Biochemist: The target is an HNH domain-containing protein from a marine sediment metagenome.

Target sequence: MIPKPKKPKTKIYEPNIKTSLLDAKFSEVIRRRAIQKDNGDTFPAWKLLQCSHFIGRAKKSVRWDEDNASGLCGGCHMYFTAHPDEHTEFFKDRLGDKFDLLQARKHQIKPDKYLIYLHLDELLLECKKRIKEME

Starting nanobody: QVQLQESGGGLVQAGGSLRLSCAASGTSDEKYIMGWYRQAPGKQREWVAGIDFGGRTVYADFVKGRFTISRDNAKNTVFLQMNSLKPEDTAVYYCNRIRGTEDGTLDPWGKGTQVTVSS

Here is the predicted structure of the unmutated complex.
């Protein structure tokens, strides 16, 4: 009789500070990306946007995936929450051929718990780099 | 289709004030960010100020507290109160909606309203 394994001790490795910081920096990347530079945008417009995920943030395989997020005004964000079919069509139109690739990525097996820690640091550094390039 | 009409421009002495208006017509969905932009002769169009549906505002650094954006959601109208005007504020002023899409798509530009500040 094989005993049931205990739940893993993943909470010891859950870097709440790093996850929160990564979420904030990722959101800033997405909101800055949504604003075209030739609109005379020296800064301020992206602060009015919200980062909207297509596949929910609980799906860690795509939580910080740039194809899984769009910078939306508050009105558009509320509208898509109430109209999921139109939200799907918005992402299909935006992503084109990449839409099916995103859907496949949400089902990918998560990396090893110990590698998640290193991966979060790499993502955070990449977000900071992209923000500096868009400043 | 949304149509945007700017008004309220004119000729004013340095230090003076103007109030610009932006009326939107056509669509009934008004939960977008509204922005004011300007284009001086020989320069690229630049963003001046923005306001979201909830009234949060952002301003370009050159505004330095001189301009105030506001909106009347019932009238579908956005305003730009411009005080302490300087000759370098001379430009055609435009309003537009900011859709907050990946490509930052805007509606077609209107004719704008001319602001001329004499020294």
């Amino acid at each position: 009789m094989i005993p049931k394994p205990k739940k893993p001790k993943t909470k010891i490795y859950e870097p709440n500070i790093k996850t929160s910081l990564l979420d904030a920096k990722f959101s800033e990347v997405i909101r800055r990306r949504a604003i075209q530079k030739d609109n005379g945008d020296t800064f301020p417009a992206w602060k009015l946007l919200q980062c909207s995920h297509f596949i929910g943030r609980a799906k860690k395989s795509v939580r910080w995936d740039e194809d899984n997020a769009s910078g939306l005004c508050g009105g558009c964000h509320m509208y898509f929450t109430a109209h999921p079919d139109e939200h799907t069509e918005f992402f299909k139109d935006r992503l084109g051929d990449k839409f099916d690739l995103l859907q496949a990525r949400k089902h990918q097996i998560k990396p090893d718990k110990y590698l998640i820690y290193l991966h979060l640091d790499e993502l955070l550094l990449e977000c900071k780099k992209r923000i500096k390039e868009m400043e | 289709q949304v149509q945007l009409q700017e008004s309220g421009g004119g000729l004013v002495q340095a230090g003076g004030s103007l109030r610009l208006s932006c009326a939107a017509s056509g669509t009934s969905d008004e939960k977008y960010i509204m922005g004011w932009y300007r284009q001086a002769p020989g320069k690229q169009r630049e963003w001046v100020a923005g306001i979201d549906f909830g009234g949060r505002t952002v301003y370009a650094d050159f505004v330095k507290g001189r301009f105030t954006i506001s909106r009347d959601n019932a009238k579908n109208t956005v305003f730009l109160q411009m005080n302490s005007l300087k000759p370098e504020d001379t430009a055609v002023y435009y309003c537009n909606r900011i859709r907050g899409t990946e490509d930052g798509t805007l509606d077609p530009w209107g004719k704008g309203t001319q602001v001329t500040v004499s020294s």

Structural biologist: Every structure and change in binding described here is a prediction, not a measurement.

Biochemist: Numbering straight along each chain, the first round makes Gly100Ser + Thr101Pro in the binder's CDR3. What happens?

Structural biologist: Gly100 grazes the target's Leu49, Gly71, Leu72 and Cys73, while Thr101 rests on target Phe90. Predicted affinity is about the same, so the starting design remains the parent, the one we build on. The pose shifts: Ser100 hydrogen-bonds to the backbone of target Ala34, and Pro101 brushes Ala34 and Ile35. The binder's Glu102 gains a hydrogen bond to target Gly71 but loses its salt bridge to Arg94, so gains and losses may cancel.

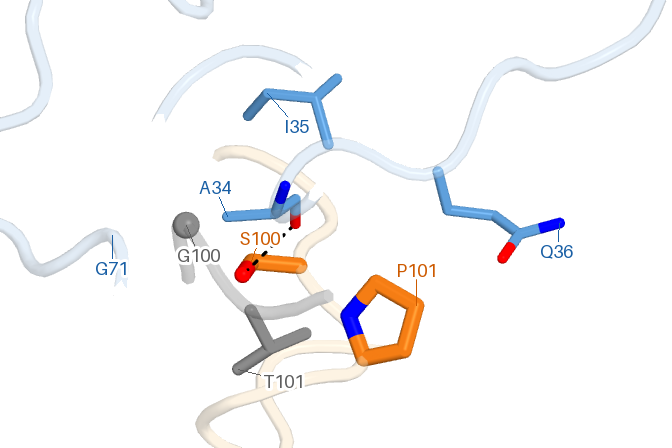
Gly100Ser + Thr101Pro, with the parent laid onto the new pose, old side chains in gray, new ones in orange, and target Ala34, Ile35, Gln36 and Gly71 in blue. Each close-up shows one of several predicted models, with close polar atoms joined by dashes; the text goes by what most predictions agree on, which may be fewer bonds.

Biochemist: What about Val58Phe in CDR2?

Structural biologist: Val58 sits against target Leu48. The variant is inferior by the score and is dropped. The model cannot place it reliably, but an aromatic ring may be too bulky here.

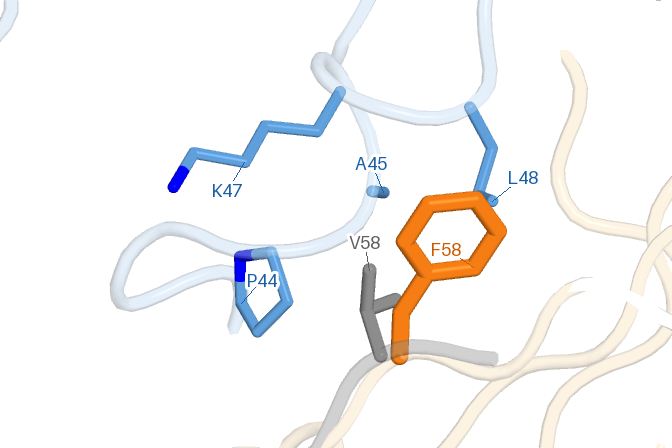
Val58Phe laid onto the parent's pose, near target Pro44, Ala45, Lys47 and Leu48.

Biochemist: And Asp103Gly + Leu106Val in CDR3?

Structural biologist: The backbone of Asp103 hydrogen-bonds to target Gln36, and Leu106 just reaches target Asn39. This variant is expected to be a stronger binder and becomes the parent. Neither new residue holds a steady contact with the target, so the contacts leave the gain unexplained.

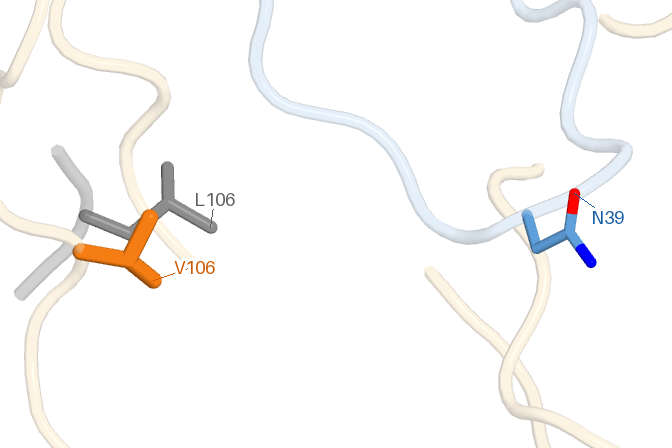
Leu106Val beside target Asn39.

Biochemist: How does Ile33Trp + Gly104Ala fare?

Structural biologist: Ile33, in CDR1, nestles against the target's Leu48, Leu49 and Cys73, while Gly104 in CDR3 has no lasting contact. Predicted affinity is far lower, and the parent stays. No dependable pose emerges. Tryptophan could overfill that hydrophobic patch, though its effect cannot be separated from the alanine's.

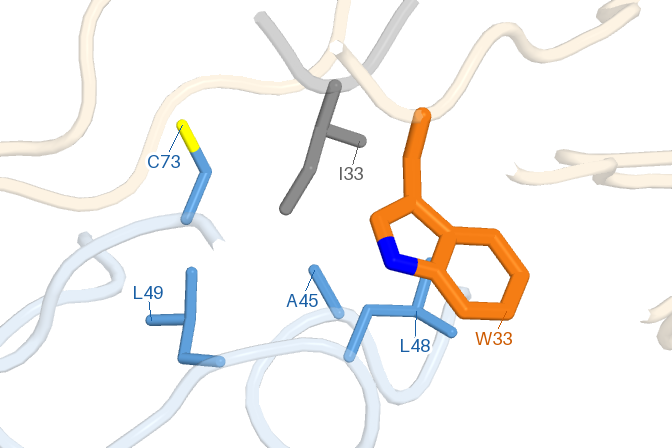
Ile33Trp with target Ala45, Leu48, Leu49 and Cys73.

Biochemist: What comes of Gly50Tyr + Glu102Trp?

Structural biologist: Gly50 in CDR2 lightly touches target Leu48. Glu102 lies against target Ala34 and forms salt bridges with Arg33 and Arg94. By the model, the variant is far less likely to bind, so it is set aside. Its placement is uncertain, but tryptophan cannot supply the charge that pairs with those arginines, and tyrosine may not fit where glycine does.

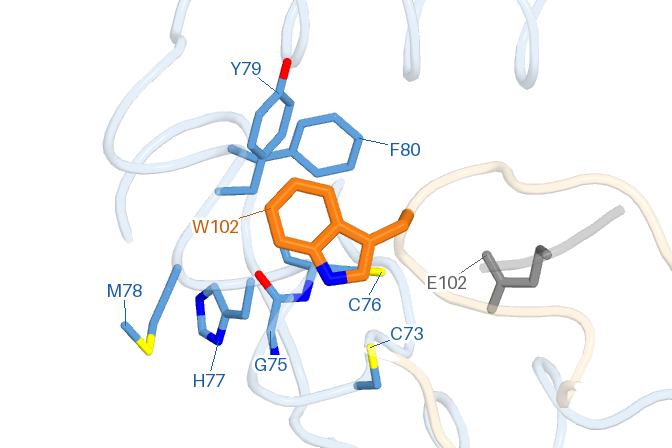
Glu102Trp laid onto the parent's pose, with target Cys73, Cys76, Tyr79 and Phe80 among the residues drawn.

Biochemist: And Gly50Ile + Glu102Thr, at the same positions?

Structural biologist: Again the glycine starts beside target Leu48 and the glutamate between the target's arginines. This pair is far inferior by the score and is also discarded, with no trustworthy pose. Both rounds remove the negative charge and add bulk at position 50, so either change could be responsible.

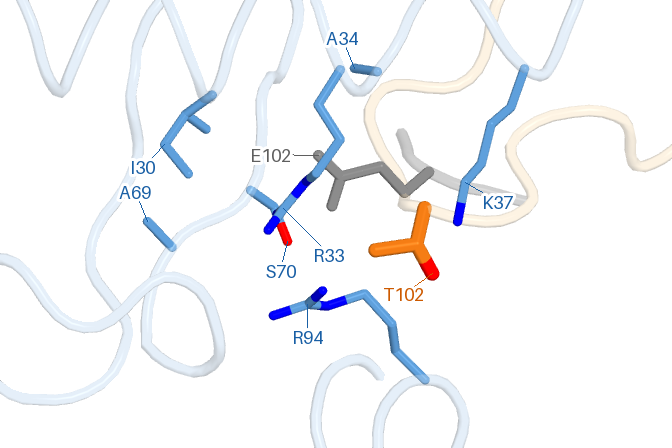
Glu102Thr near target Arg33, Ala34, Ser70 and Arg94.

Biochemist: What does Phe53Met do in CDR2?

Structural biologist: Phe53 has no consistent contact with the target. Predicted affinity is higher with methionine, which is carried forward. Met53 makes no steady contact at this stage either, but the binder's Ile33 and Ile98 now meet target Phe43, while Ile33 leaves target Cys73. The benefit may be indirect, through rearranged hydrophobic packing.

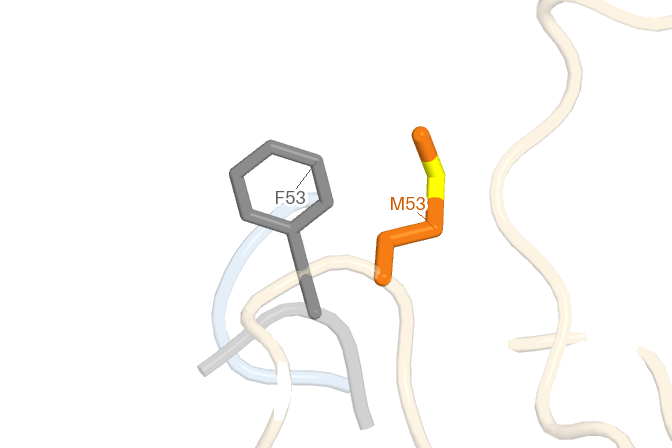
Phe53Met, with no target residue close enough to be drawn.

Biochemist: How about Ile33Leu + Val58Ala?

Structural biologist: Ile33 now lies against the target's Phe43, Leu48 and Leu49, with Val58 also on Leu48. The model expects a weaker binder, so neither mutation is kept. In a shifted pose, Leu33 retains both leucines but misses Phe43, and Ala58 still reaches Leu48. The binder gains packing through Tyr32 and Trp47, but its Gly100 loses a backbone hydrogen bond with target Cys73. Side-chain shape seems to matter here as well as hydrophobicity.

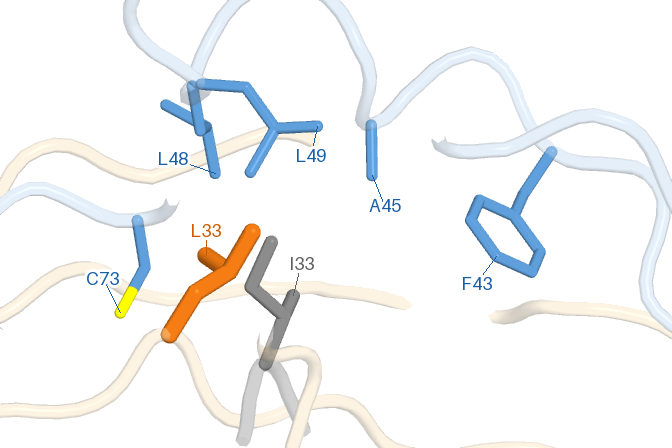
Ile33Leu among target Phe43, Ala45, Leu48, Leu49 and Cys73.

Biochemist: What follows from Lys31Leu + Glu102Asp?

Structural biologist: Lys31 in CDR1 leans on target Gly75 and Cys76. Besides its salt bridges, Glu102 hydrogen-bonds to target Ser70 and the Gly71 backbone. Predicted affinity is lower, and the parent stands. Asp102 keeps both salt bridges but lacks those hydrogen bonds, and Leu31 only skims the target. Aspartate may be too short, although the looser contact at position 31 could also explain it.

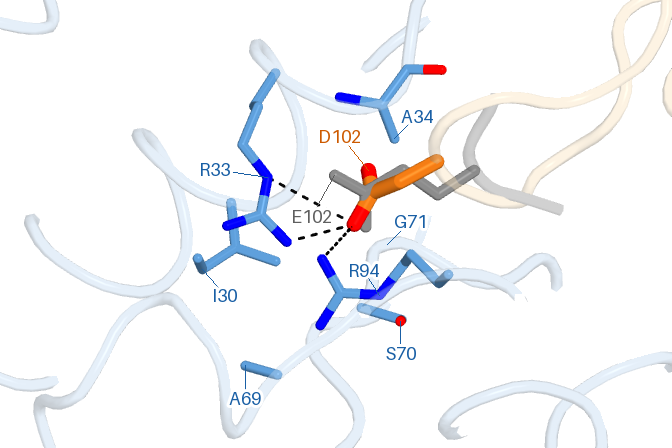
Glu102Asp with target Arg33, Ala34, Ser70, Gly71 and Arg94.

Biochemist: The next round combines Asp52Glu + Arg56Gln + Ile98Tyr. How does it compare?

Structural biologist: In CDR2, Asp52 grazes target Leu48, while Arg56 rests on it and hydrogen-bonds to the target backbone at Lys47 and Leu48. Ile98 in CDR3 contacts target Phe43. The combination is superior by the score and becomes the parent. Glu52 lies against Leu48 and hydrogen-bonds to the backbone of target Gly74 and Gly75. Tyr98 spans the target's Ile35, Phe43 and Ala45 and hydrogen-bonds to Asp41. Gln56 keeps only the Leu48 packing. Longer reach at 52 and 98 plausibly outweighs the lost bonds, but no single mutation can take the credit.

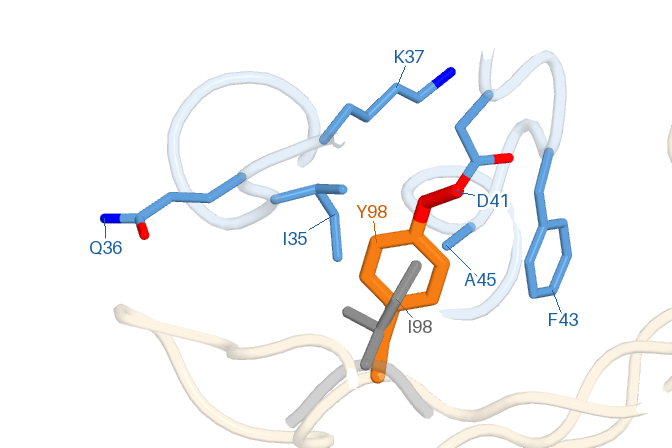
Ile98Tyr near target Ile35, Asp41, Phe43 and Ala45.

Biochemist: What happens with Val58Phe + Tyr98Gly?

Structural biologist: Val58 meets target Leu48, and Tyr98 has the packing and hydrogen bond just described. A far weaker binder is expected, so the parent is retained. There is no reliable pose. Val58Phe already scores lower alone, and removing the tyrosine ring probably adds to the damage.

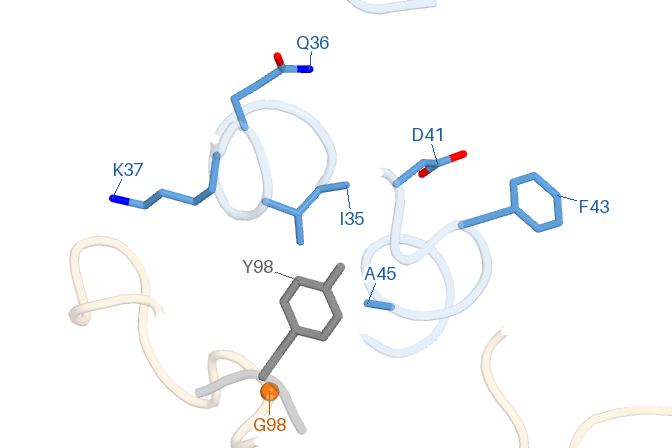
Tyr98Gly near target Ile35, Asp41, Phe43 and Ala45.

Biochemist: And with Ile51Phe + Tyr98Arg?

Structural biologist: Ile51 in CDR2 brushes target Leu48, while Tyr98 covers the patch around target Phe43. Predicted affinity is much lower, and both mutations are dropped. The pose moves, with Arg98 forming salt bridges to target Asp38 and Asp41 and Phe51 making no stable contact. The binder's framework Tyr37 loses its hold on target Asp41 and Phe43. The new charge pairs apparently do not make up for the lost aromatic packing.

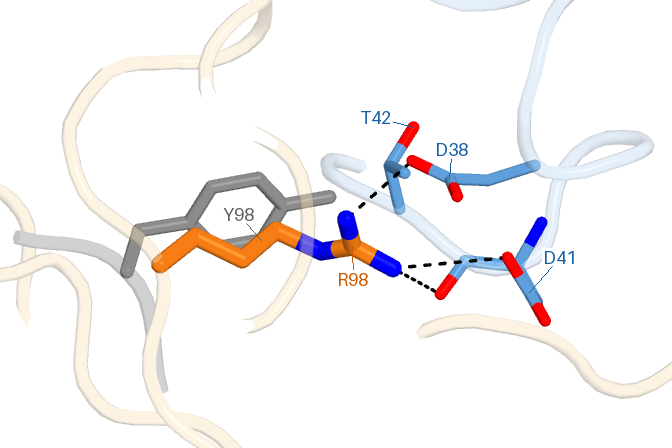
Tyr98Arg, with the parent laid onto the new pose, beside target Asp38, Asp41 and Thr42.

Biochemist: Where does Gly35Glu + Ile51Leu lead?

Structural biologist: Gly35 in CDR1 just touches target Phe43, as Ile51 does target Leu48. The variant is far inferior by the score and is not kept. Glu35 forms a salt bridge with target Lys37, and Leu51 stays at the margin. However, the binder's Ile33 and Tyr37 both lose Phe43, and Tyr37 trades its hydrogen bond from target Asp41 to Lys37. A charged side chain here likely disturbs the packing around Phe43.

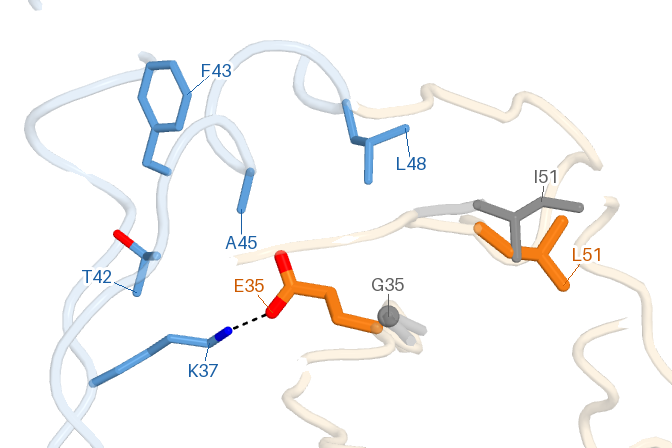
Gly35Glu + Ile51Leu with target Lys37, Phe43 and Leu48.

Biochemist: What about Ile33Met + Ile51Glu + Glu52Arg?

Structural biologist: Ile33 holds the target's Phe43, Leu48 and Leu49, Ile51 borders Leu48, and Glu52 bonds to the target backbone at Gly74 and Gly75. The model rates this variant much less likely to bind, leaving the parent in place. It yields no convincing pose. Reversing the charge at 52, reshaping 33 and putting a charge at 51 could each contribute.

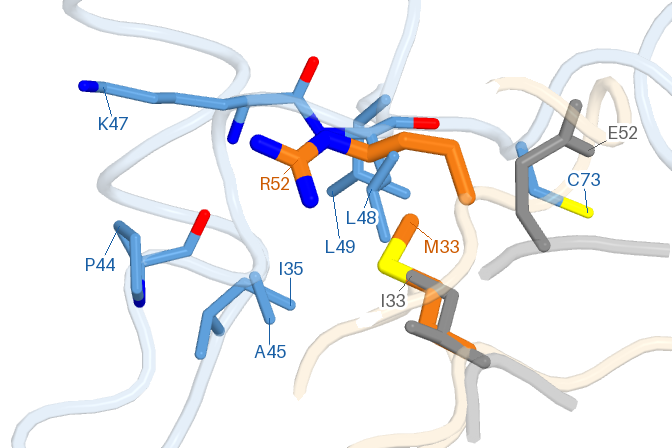
Ile33Met + Glu52Arg laid onto the parent's pose, near target Leu48, Leu49 and Cys73.

Biochemist: How does Met34Val + Gly104Pro do?

Structural biologist: Met34 in CDR1 grazes target Phe43, and Gly104 now skims target Ala34 and Gln36. Predicted affinity is higher, making this the new parent. Val34 still makes only glancing contact, whereas Pro104 settles against Gln36. Proline may also stiffen CDR3 in a useful shape, although the valine could contribute too.

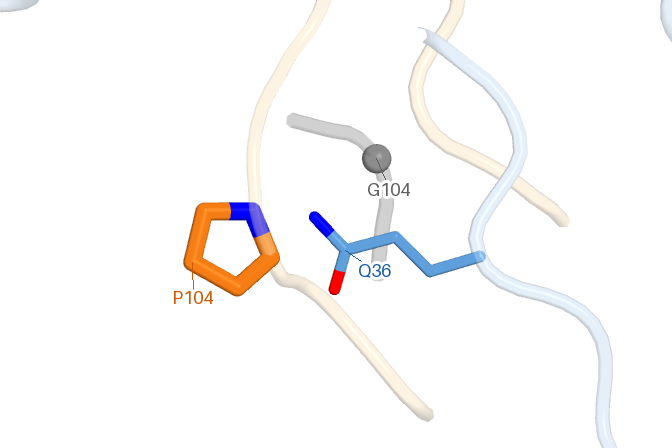
Gly104Pro, with the parent laid onto the new pose, beside target Gln36.

Biochemist: And Ile33Phe + Gly35Phe + Gly50Glu?

Structural biologist: Ile33 sits on the target's Phe43, Leu48 and Leu49. Both glycines lie at the edge of Phe43, and Gly50 also borders Leu48. This is expected to be a far weaker binder and is discarded. The model finds no secure placement, perhaps because two rings and a carboxylate crowd a closely fitted hydrophobic surface.

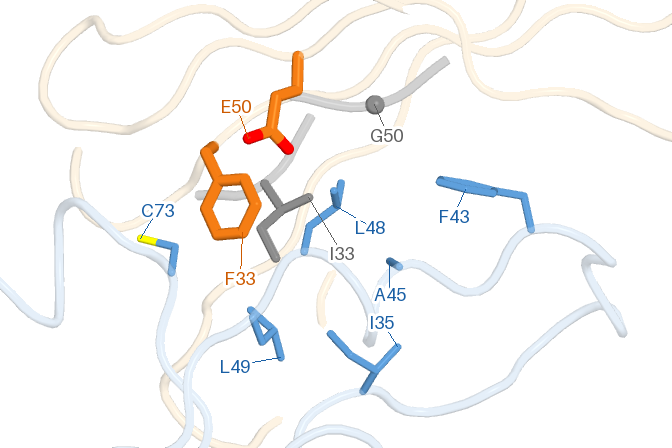
Ile33Phe + Gly50Glu near target Phe43, Leu48 and Leu49.

Biochemist: Which design is best overall?

Structural biologist: The one carrying Met34Val + Asp52Glu + Phe53Met + Arg56Gln + Ile98Tyr + Asp103Gly + Gly104Pro + Leu106Val. It is far superior to the start by the score, and its interface is predicted with confidence.

Final sequence: QVQLQESGGGLVQAGGSLRLSCAASGTSDEKYIVGWYRQAPGKQREWVAGIEMGGQTVYADFVKGRFTISRDNAKNTVFLQMNSLKPEDTAVYYCNRYRGTEGPTVDPWGKGTQVTVSS

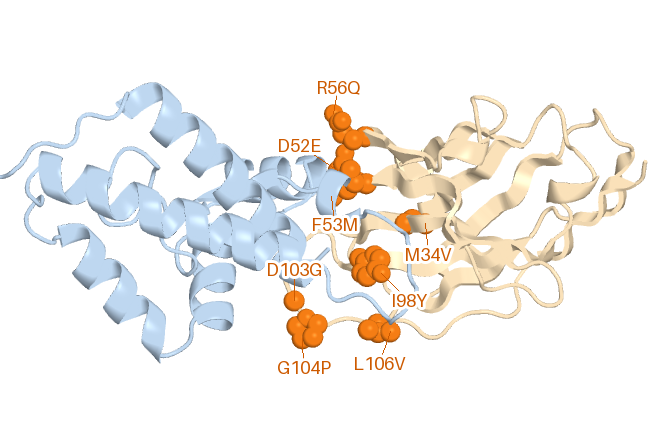
The whole final complex, with the target in pale blue, the binder in pale orange and the side chains that differ from the start as orange spheres.

Biochemist: So what does this target want from a binder?

Structural biologist: The predictions favor close hydrophobic packing around target Phe43 and Leu48, supplied by the binder's branched Ile33 and Val58 and aromatic Tyr37, Trp47 and Tyr98. Both tyrosines also hydrogen-bond to target Asp41. The binder's Lys31, Met53 and Thr101 cover the area around target Cys76, and its Pro104 meets target Gln36.

They also favor glutamate's reach at two binder positions: 52, for the target backbone at Gly74 and Gly75, and 102, for target Arg33, Ser70 and Gly71. The binder's Gly100 adds a backbone hydrogen bond to target Cys73.

The evidence comes mostly from combined mutations, but the predictions argue against replacing the binder's Ile33, Tyr98 or Glu102, putting a ring at 58, or adding bulk or charge at Gly35 and Gly50. A new salt bridge appears to be a poor trade for the packing around target Phe43.